Student: The binder covers a mostly helical face of the cation transport regulator ChaB, along with an adjoining loop rich in charged residues.

The target sequence is: MPYHSLAELPDSVKDNLPKHAQEIYKEAYNSAWDEYKDPDDRRGDASREETAHRVAWSAVKQKYEKNENDNWVSKD

The starting design, a 70-residue minibinder, is: NERLRNLIRAAFKIKRRAGNKSKELNRYFRAFLRVARRARRTTDEDELSSLIVQLDRILDFMESVWVMGD

Co-folded model of the target and the binder:
């Protein structure tokens, strides 16, 4: 199910990511939700939700990284 | 190796859908192919396992670039 606001994001996302990374997560999740409606487009037996979460985290990891102090910071 | 074949199939599926419109996706796809060629040649089981982890990670990045419309 797509997310309409940052408040709807999973607690693990809201508690660990800065707001800008949360916006990336939300946008990527909703885009992947739309893109992977058809199970035949997904990897293996992954659900629509599992696929969207995996892709959203990958989008965040392109821009952000976890530092030595377990904080997510921009790579740039 | 069935895992390797499935990863390669998935990467080509994304590339086919994306065409040549994204420089970033094409860069990830080229990196994917380099690692996949090594994985197909190796007889070292530990090396193969490490390369499969790399391929899985590159494929995740390809998917994220694709859905973001880059």
């Amino acid at each position: 199910m797509p997310y309409h606001s940052l408040a709807e994001l999973p607690d693990s996302v809201k508690d660990n990511l800065p707001k800008h990374a949360q916006e990336i997560y939300k946008e990527a999740y909703n885009s992947a939700w739309d893109e992977y409606k058809d199970p035949d487009d997904r990897r293996g037996d992954a659900s629509r939700e599992e696929t969207a979460h995996r892709v959203a985290w990958s989008a965040v990891k392109q821009k952000y990284e976890k530092n030595e102090n377990d904080n997510w910071v921009s790579k740039d | 190796n069935e895992r390797l074949r499935n990863l390669i199939r998935a990467a080509f599926k994304i590339k086919r859908r994306a065409g040549n419109k994204s420089k970033e996706l094409n860069r990830y796809f080229r990196a994917f192919l380099r690692v996949a060629r090594r994985a197909r040649r190796t007889t070292d089981e530990d090396e193969l396992s490490s390369l499969i982890v790399q391929l899985d990670r590159i494929l995740d990045f390809m998917e994220s670039v694709w859905v973001m419309g880059d």

How do they fit together?

Tutor: Every structure and outcome here is predicted by computation, and none is measured. The binder's third helix supplies most of the interface. Its D56, D60 and E63 pair with target R43, and the latter two also reach R54, while its V67 and M68 lie against the target helix running from E27 to E35. From the binder's first helix, K13 and R17 form salt bridges to target D41 and E35.

Student: Let's compare each candidate with the best design so far, the template. Does V65->T in the binder help or hurt?

Tutor: It helps, by prediction. In the third helix, V65 only grazes target Q62, whereas threonine, similar in size but carrying a hydroxyl, hydrogen bonds to it. Binder D60, F61 and S64 also gain hydrogen bonds with target S58. A small polar group seems to suit the neighbouring amide, and this candidate becomes the template.

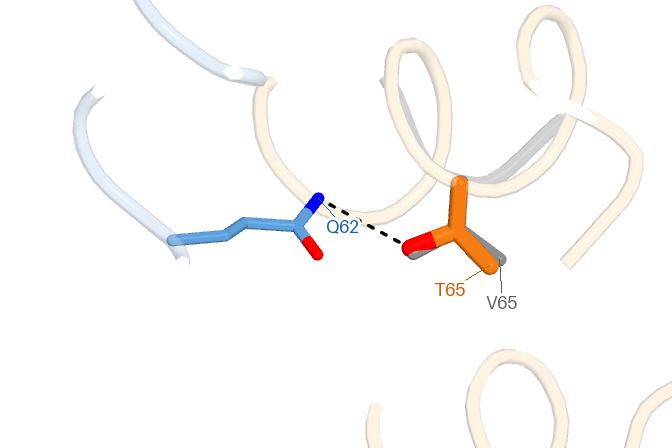
V65->T beside target Q62, with the old side chain gray, the new one orange and target residues blue. Dashes in these pictures mark polar contacts in a single prediction; the text counts only contacts that most of the models share.

Student: What do K13->L, R17->F and L59->A together do to affinity for the target?

Tutor: They lower predicted affinity sharply. In the template, binder K13 bonds to target D41 and the D40 backbone, R17 pairs with target E35 and D41, and L59 rests on target R43. The candidate has no reliable placement. Putting greasy side chains against an acidic patch is a plausible cause, though the three effects can't be separated.

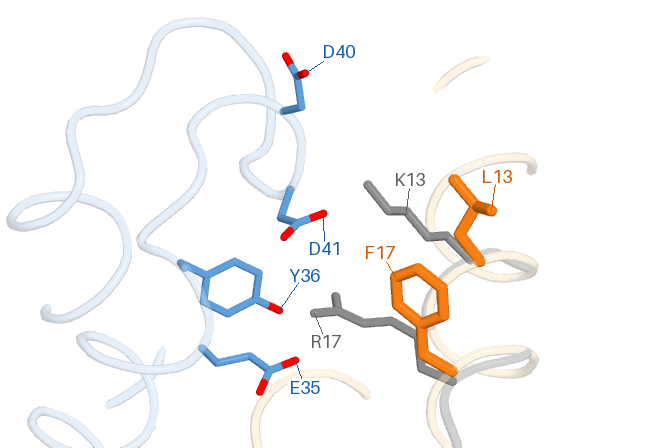
R17->F and K13->L laid onto the template's pose, with target E35, Y36, D40 and D41.

Student: Does D60->A improve recognition of the target?

Tutor: No, predicted recognition is far worse. Binder D60, in the third helix, forms salt bridges with target R43 and R54 and a backbone hydrogen bond with S58. With alanine, no convincing binding arrangement emerges, which suggests that this template leans on the carboxylate's attraction to those arginines.

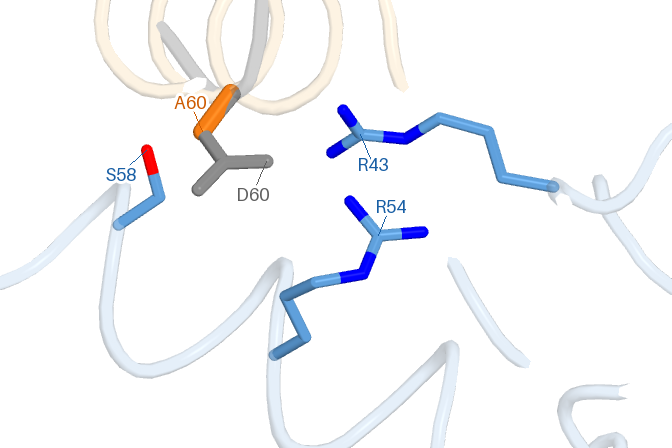
D60->A superimposed on the template's pose, with target R43, R54 and S58.

Student: What verdict would you give E24->S, T65->Y and V67->D?

Tutor: Very unfavourable; modelled binding drops steeply. Binder E24, in the second helix, only brushes target Q62, T65 hydrogen bonds to it, and V67 nestles among target S31, A32, E35 and V55. The new contacts are too uncertain to read. Aspartate would put a negative charge in a partly nonpolar site beside E35, so I suspect it, but the bulky tyrosine could matter too.

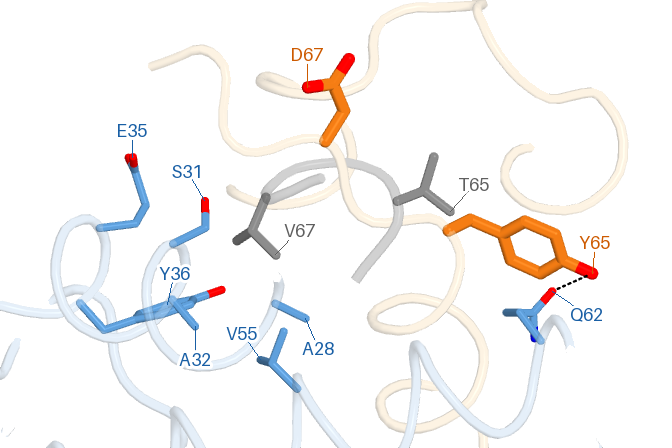
V67->D and T65->Y, with target residues including S31, A32, E35, V55 and Q62.

Student: Might D60->Y, W66->H and M68->Y make this a weaker binder?

Tutor: Yes, it is expected to be much weaker. All three sit in the third helix, where D60 pairs with the target arginines, W66 lies against target E35 and hydrogen bonds to it, and M68 covers target E27 and A28. The candidate can't be placed with confidence, so lost charge and ill-fitting rings both remain possible explanations.

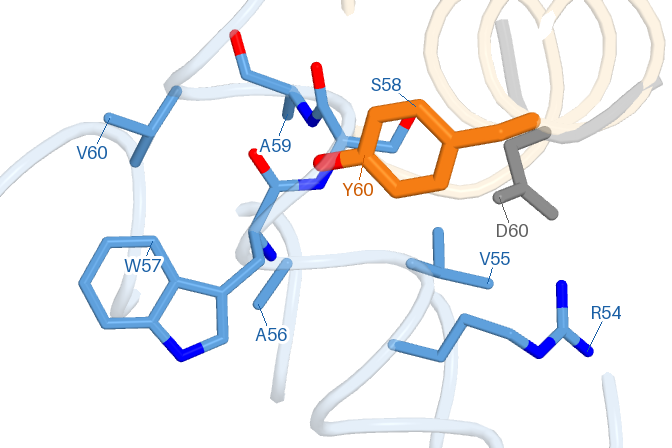
D60->Y laid onto the template's pose, beside the target stretch from R54 to V60.

Student: How would you rate E63->R: helps, hurts or neutral?

Tutor: It hurts badly in the prediction. Binder E63 forms salt bridges with target R43 and R54, hydrogen bonds to Y36 and touches V55. With arginine there, the binder finds no dependable position. The likely reason is that reversing the charge turns attraction to the target arginines into repulsion.

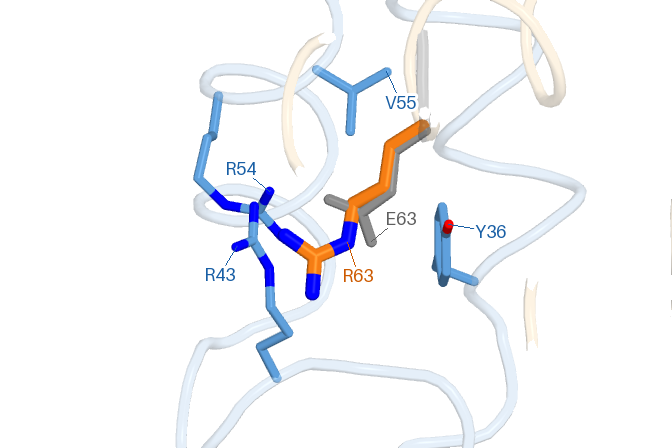
E63->R overlaid on the template's pose, with target Y36, R43, R54 and V55.

Student: Does combining D60->A, E63->Q and V67->E help or hurt?

Tutor: It hurts predicted binding greatly, and no trustworthy pose remains. The binder gives up the charges at 60 and 63 that face target R43 and R54, and gains one where V67 sits against target A32, E35 and V55. D60->A alone already damages this template, so the cost of the other two is unknown.

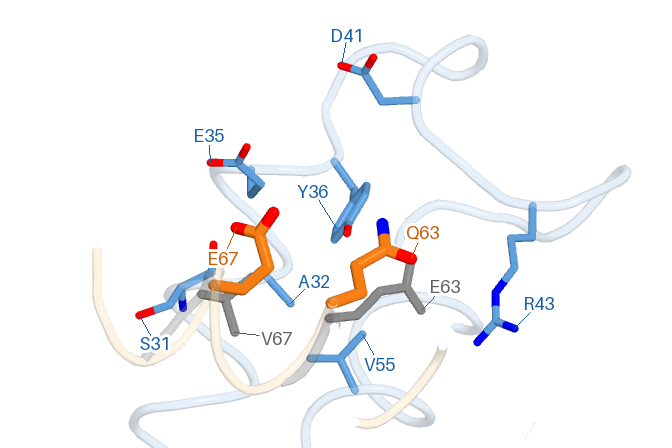
V67->E and E63->Q laid onto the template's pose, with target residues including A32, E35, Y36, R43 and V55.

Student: What does I14->L do to affinity?

Tutor: It raises computed affinity by a large margin. Neither side chain at this first-helix position keeps a steady hold on the target, so direct contacts don't explain it. Elsewhere, binder R17 settles against target D41 and binder Y28 gains a hydrogen bond to target Q62, while K13 loses its salt bridge to D41. Leucine favours helices more than isoleucine does and may adjust the binder's internal packing. The change is carried forward.

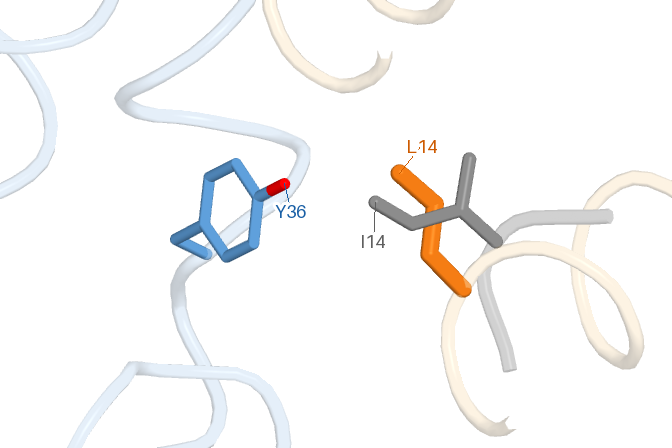
I14->L, shown with target Y36.

Student: Does L59->G confer better recognition?

Tutor: No, recognition is predicted to worsen. Binder L59 leans on target R43, which glycine hardly reaches. The hydrogen bonds from binder Y28 to target Q62 and from binder E63 to target Y36 also disappear. Lost packing and a more flexible third helix may both cost something in this template.

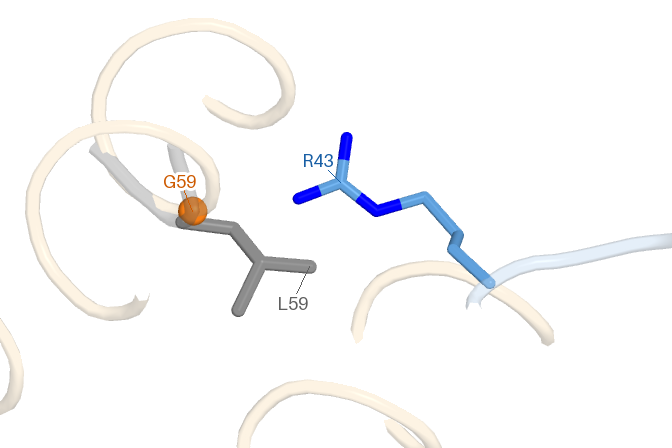
L59->G next to target R43.

Student: What is your verdict on M68->W?

Tutor: Strongly unfavourable for modelled binding. Tryptophan keeps methionine's contacts with target E27 and A28 and adds target I24. However, binder V67 comes away from target V55, and binder Y28 loses its bond to Q62. The rigid ring may pry its neighbours out of place, so touching more of the target needn't mean fitting better.

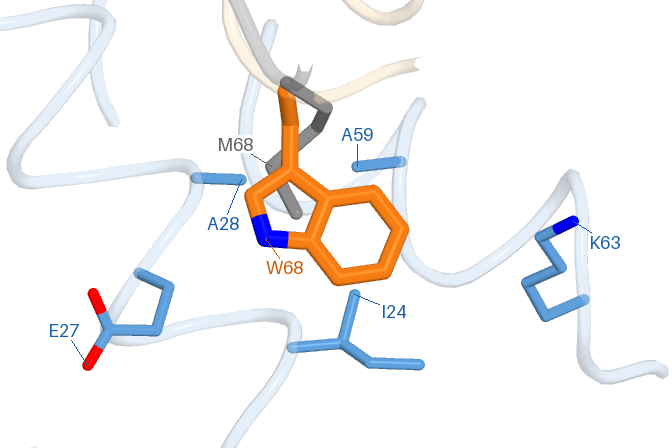
M68->W among target I24, E27, A28, A59 and K63.

Student: Can you tell me whether D46->A weakens the binder?

Tutor: Not weaker, just about equivalent in the prediction. Position 46 is in the binder's third helix, but neither residue there makes lasting contact with the target, so the charge appears dispensable. The template keeps D46.

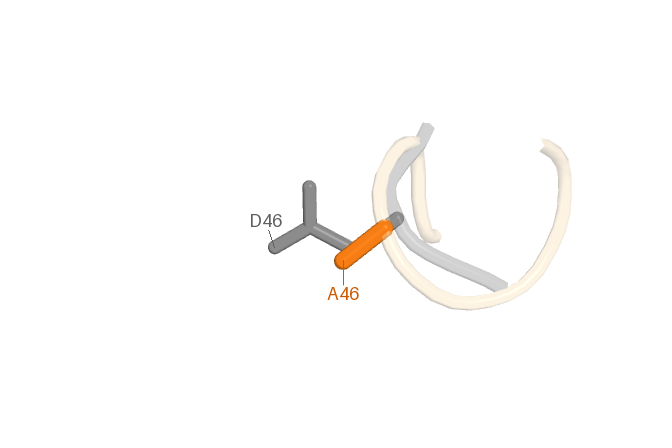
D46->A, with no target residue near enough to draw.

Student: How do you rate L7->I?

Tutor: Neutral for predicted binding. In the first helix, L7 only skims target R43, and isoleucine has no consistent contact. Binder Y28 loses its hydrogen bond to target Q62 here too, which suggests that bond matters little by itself. L7 stays.

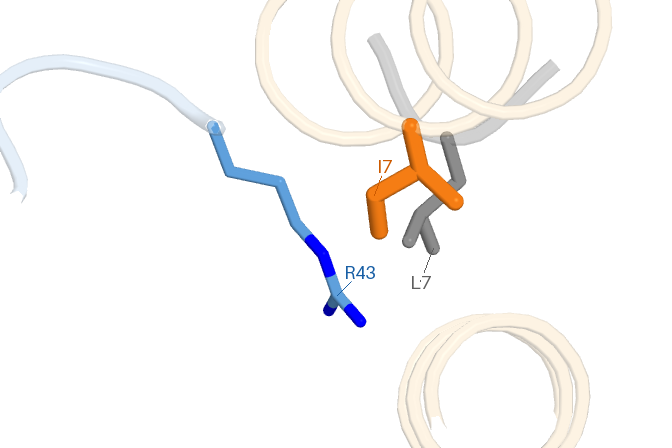
L7->I, shown with target R43.

Student: Do L14->M, L59->E and F61->H help or hurt?

Tutor: They hurt severely, as modelled. In the template, L14 has no steady target contact, L59 rests on target R43, and F61 lies against target K61 and Q62. The candidate's placement is uncertain. Making two hydrophobic contacts polar could be responsible, but position 14 has already proved sensitive, so no single change can be blamed.

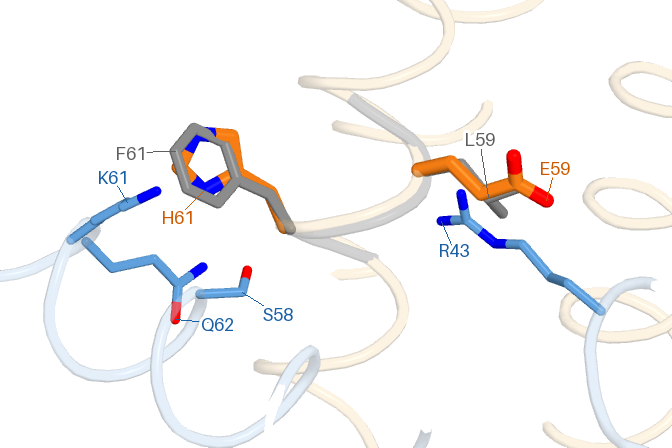
F61->H and L59->E laid onto the template's pose, with target R43, S58, K61 and Q62.

Student: What do E24->R, L59->G and D60->A do to affinity?

Tutor: They raise predicted affinity, and all three enter the template. Binder R24 hydrogen bonds to target Q62, which E24 scarcely reaches. G59 gives up most contact with target R43, and A60 loses the salt bridges to R43 and R54 while keeping the backbone bond to S58. In the first helix, binder N6, L7 and K13 now press against target G44, R43 and D40 respectively, although binder Y28 and E63 lose their hydrogen bonds to Q62 and Y36.

L59->G and D60->A each hurt alone, the latter in a template without L14. Perhaps the two small residues together let the first helix approach the target loop, or perhaps R24 compensates. No candidate isolates the cause.

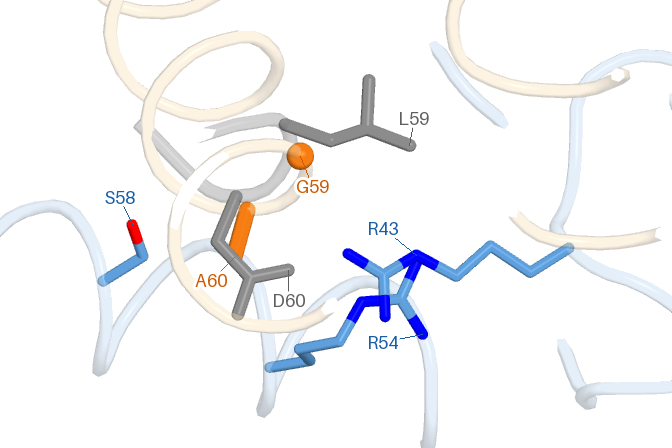
D60->A and L59->G, with target R43, R54 and S58.

Student: Does S64->Y improve recognition?

Tutor: No, computed recognition falls a long way. Binder S64 sits against target S58 and A59 and hydrogen bonds to S58 and Q62. Tyrosine touches all three but loses those bonds. Binder A60 and V67 gain contact with target R54 and Y36, yet K13 loses its packing on the target loop and a salt bridge to D41 that this template has. The large ring probably shifts the binder where serine fits closely.

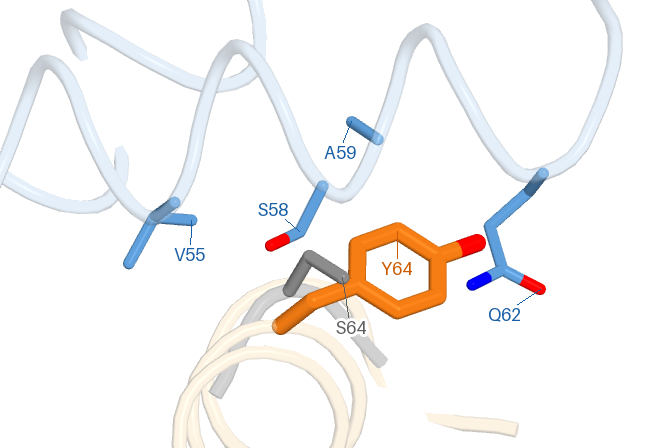
S64->Y beside target V55, S58, A59 and Q62.

Student: What verdict would you give R9->A, F61->Y and W66->Y?

Tutor: Unfavourable; expected binding goes down. Both tyrosines preserve the old contacts, Y61 with target S58, K61 and Q62, and Y66 with target E35. Binder R9 lightly touches target D40 and R42, whereas alanine makes no stable contact. Binder Y28 engages Q62 again, but N6 and K13 lose their packing on the target loop. That loosening may explain the decline, though it can't be assigned to one change.

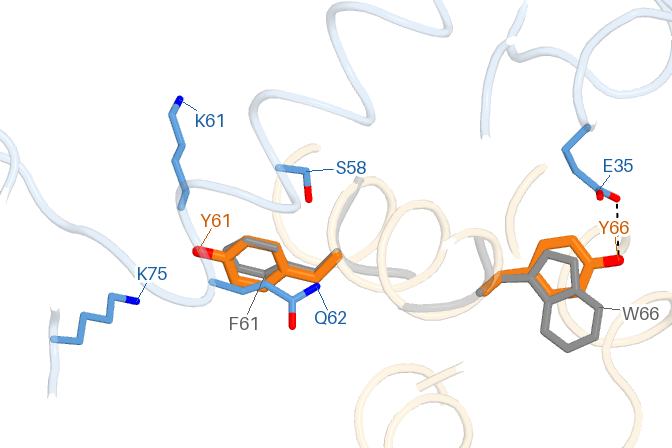
F61->Y and W66->Y, with target E35, S58, K61, Q62 and K75.

Student: Which design comes out best overall?

Tutor: The one carrying V65->T, I14->L, E24->R, L59->G and D60->A. It is predicted to bind far better than the start, with a confidently modelled interface.

Its sequence is: NERLRNLIRAAFKLKRRAGNKSKRLNRYFRAFLRVARRARRTTDEDELSSLIVQLDRIGAFMESTWVMGD

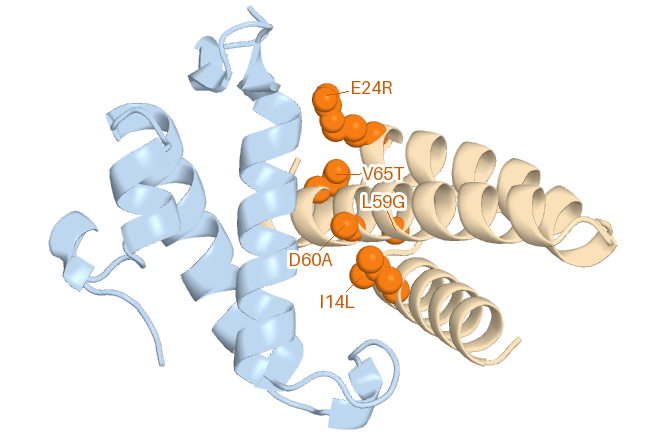
The whole final complex, with the target pale blue, the binder pale orange and side chains that differ from the start as orange spheres.

Student: So what does this target want from a binder?

Tutor: The predictions favour matched charges, with acidic D56 and E63 on the binder facing target R43, E63 also reaching R54, and basic K13 and R17 facing the target's E35, D40 and D41 patch. Along the binder's third helix, they favour small hydroxyl side chains at 64 and 65 for target S58 and Q62, aromatic F61 and W66, a compact nonpolar V67 and a flexible M68. Several of these preferences rest only on contacts and grouped changes. Leucine is preferred at binder position 14 despite having no steady target contact, and R24, G59 and A60 are favoured as a set.

They argue against a positive charge at binder position 63, bulky rings at 64 or 68, and trimming 59 or 60 alone. Less certainly, they also argue against an acid at 67 and hydrophobic replacements for K13 and R17.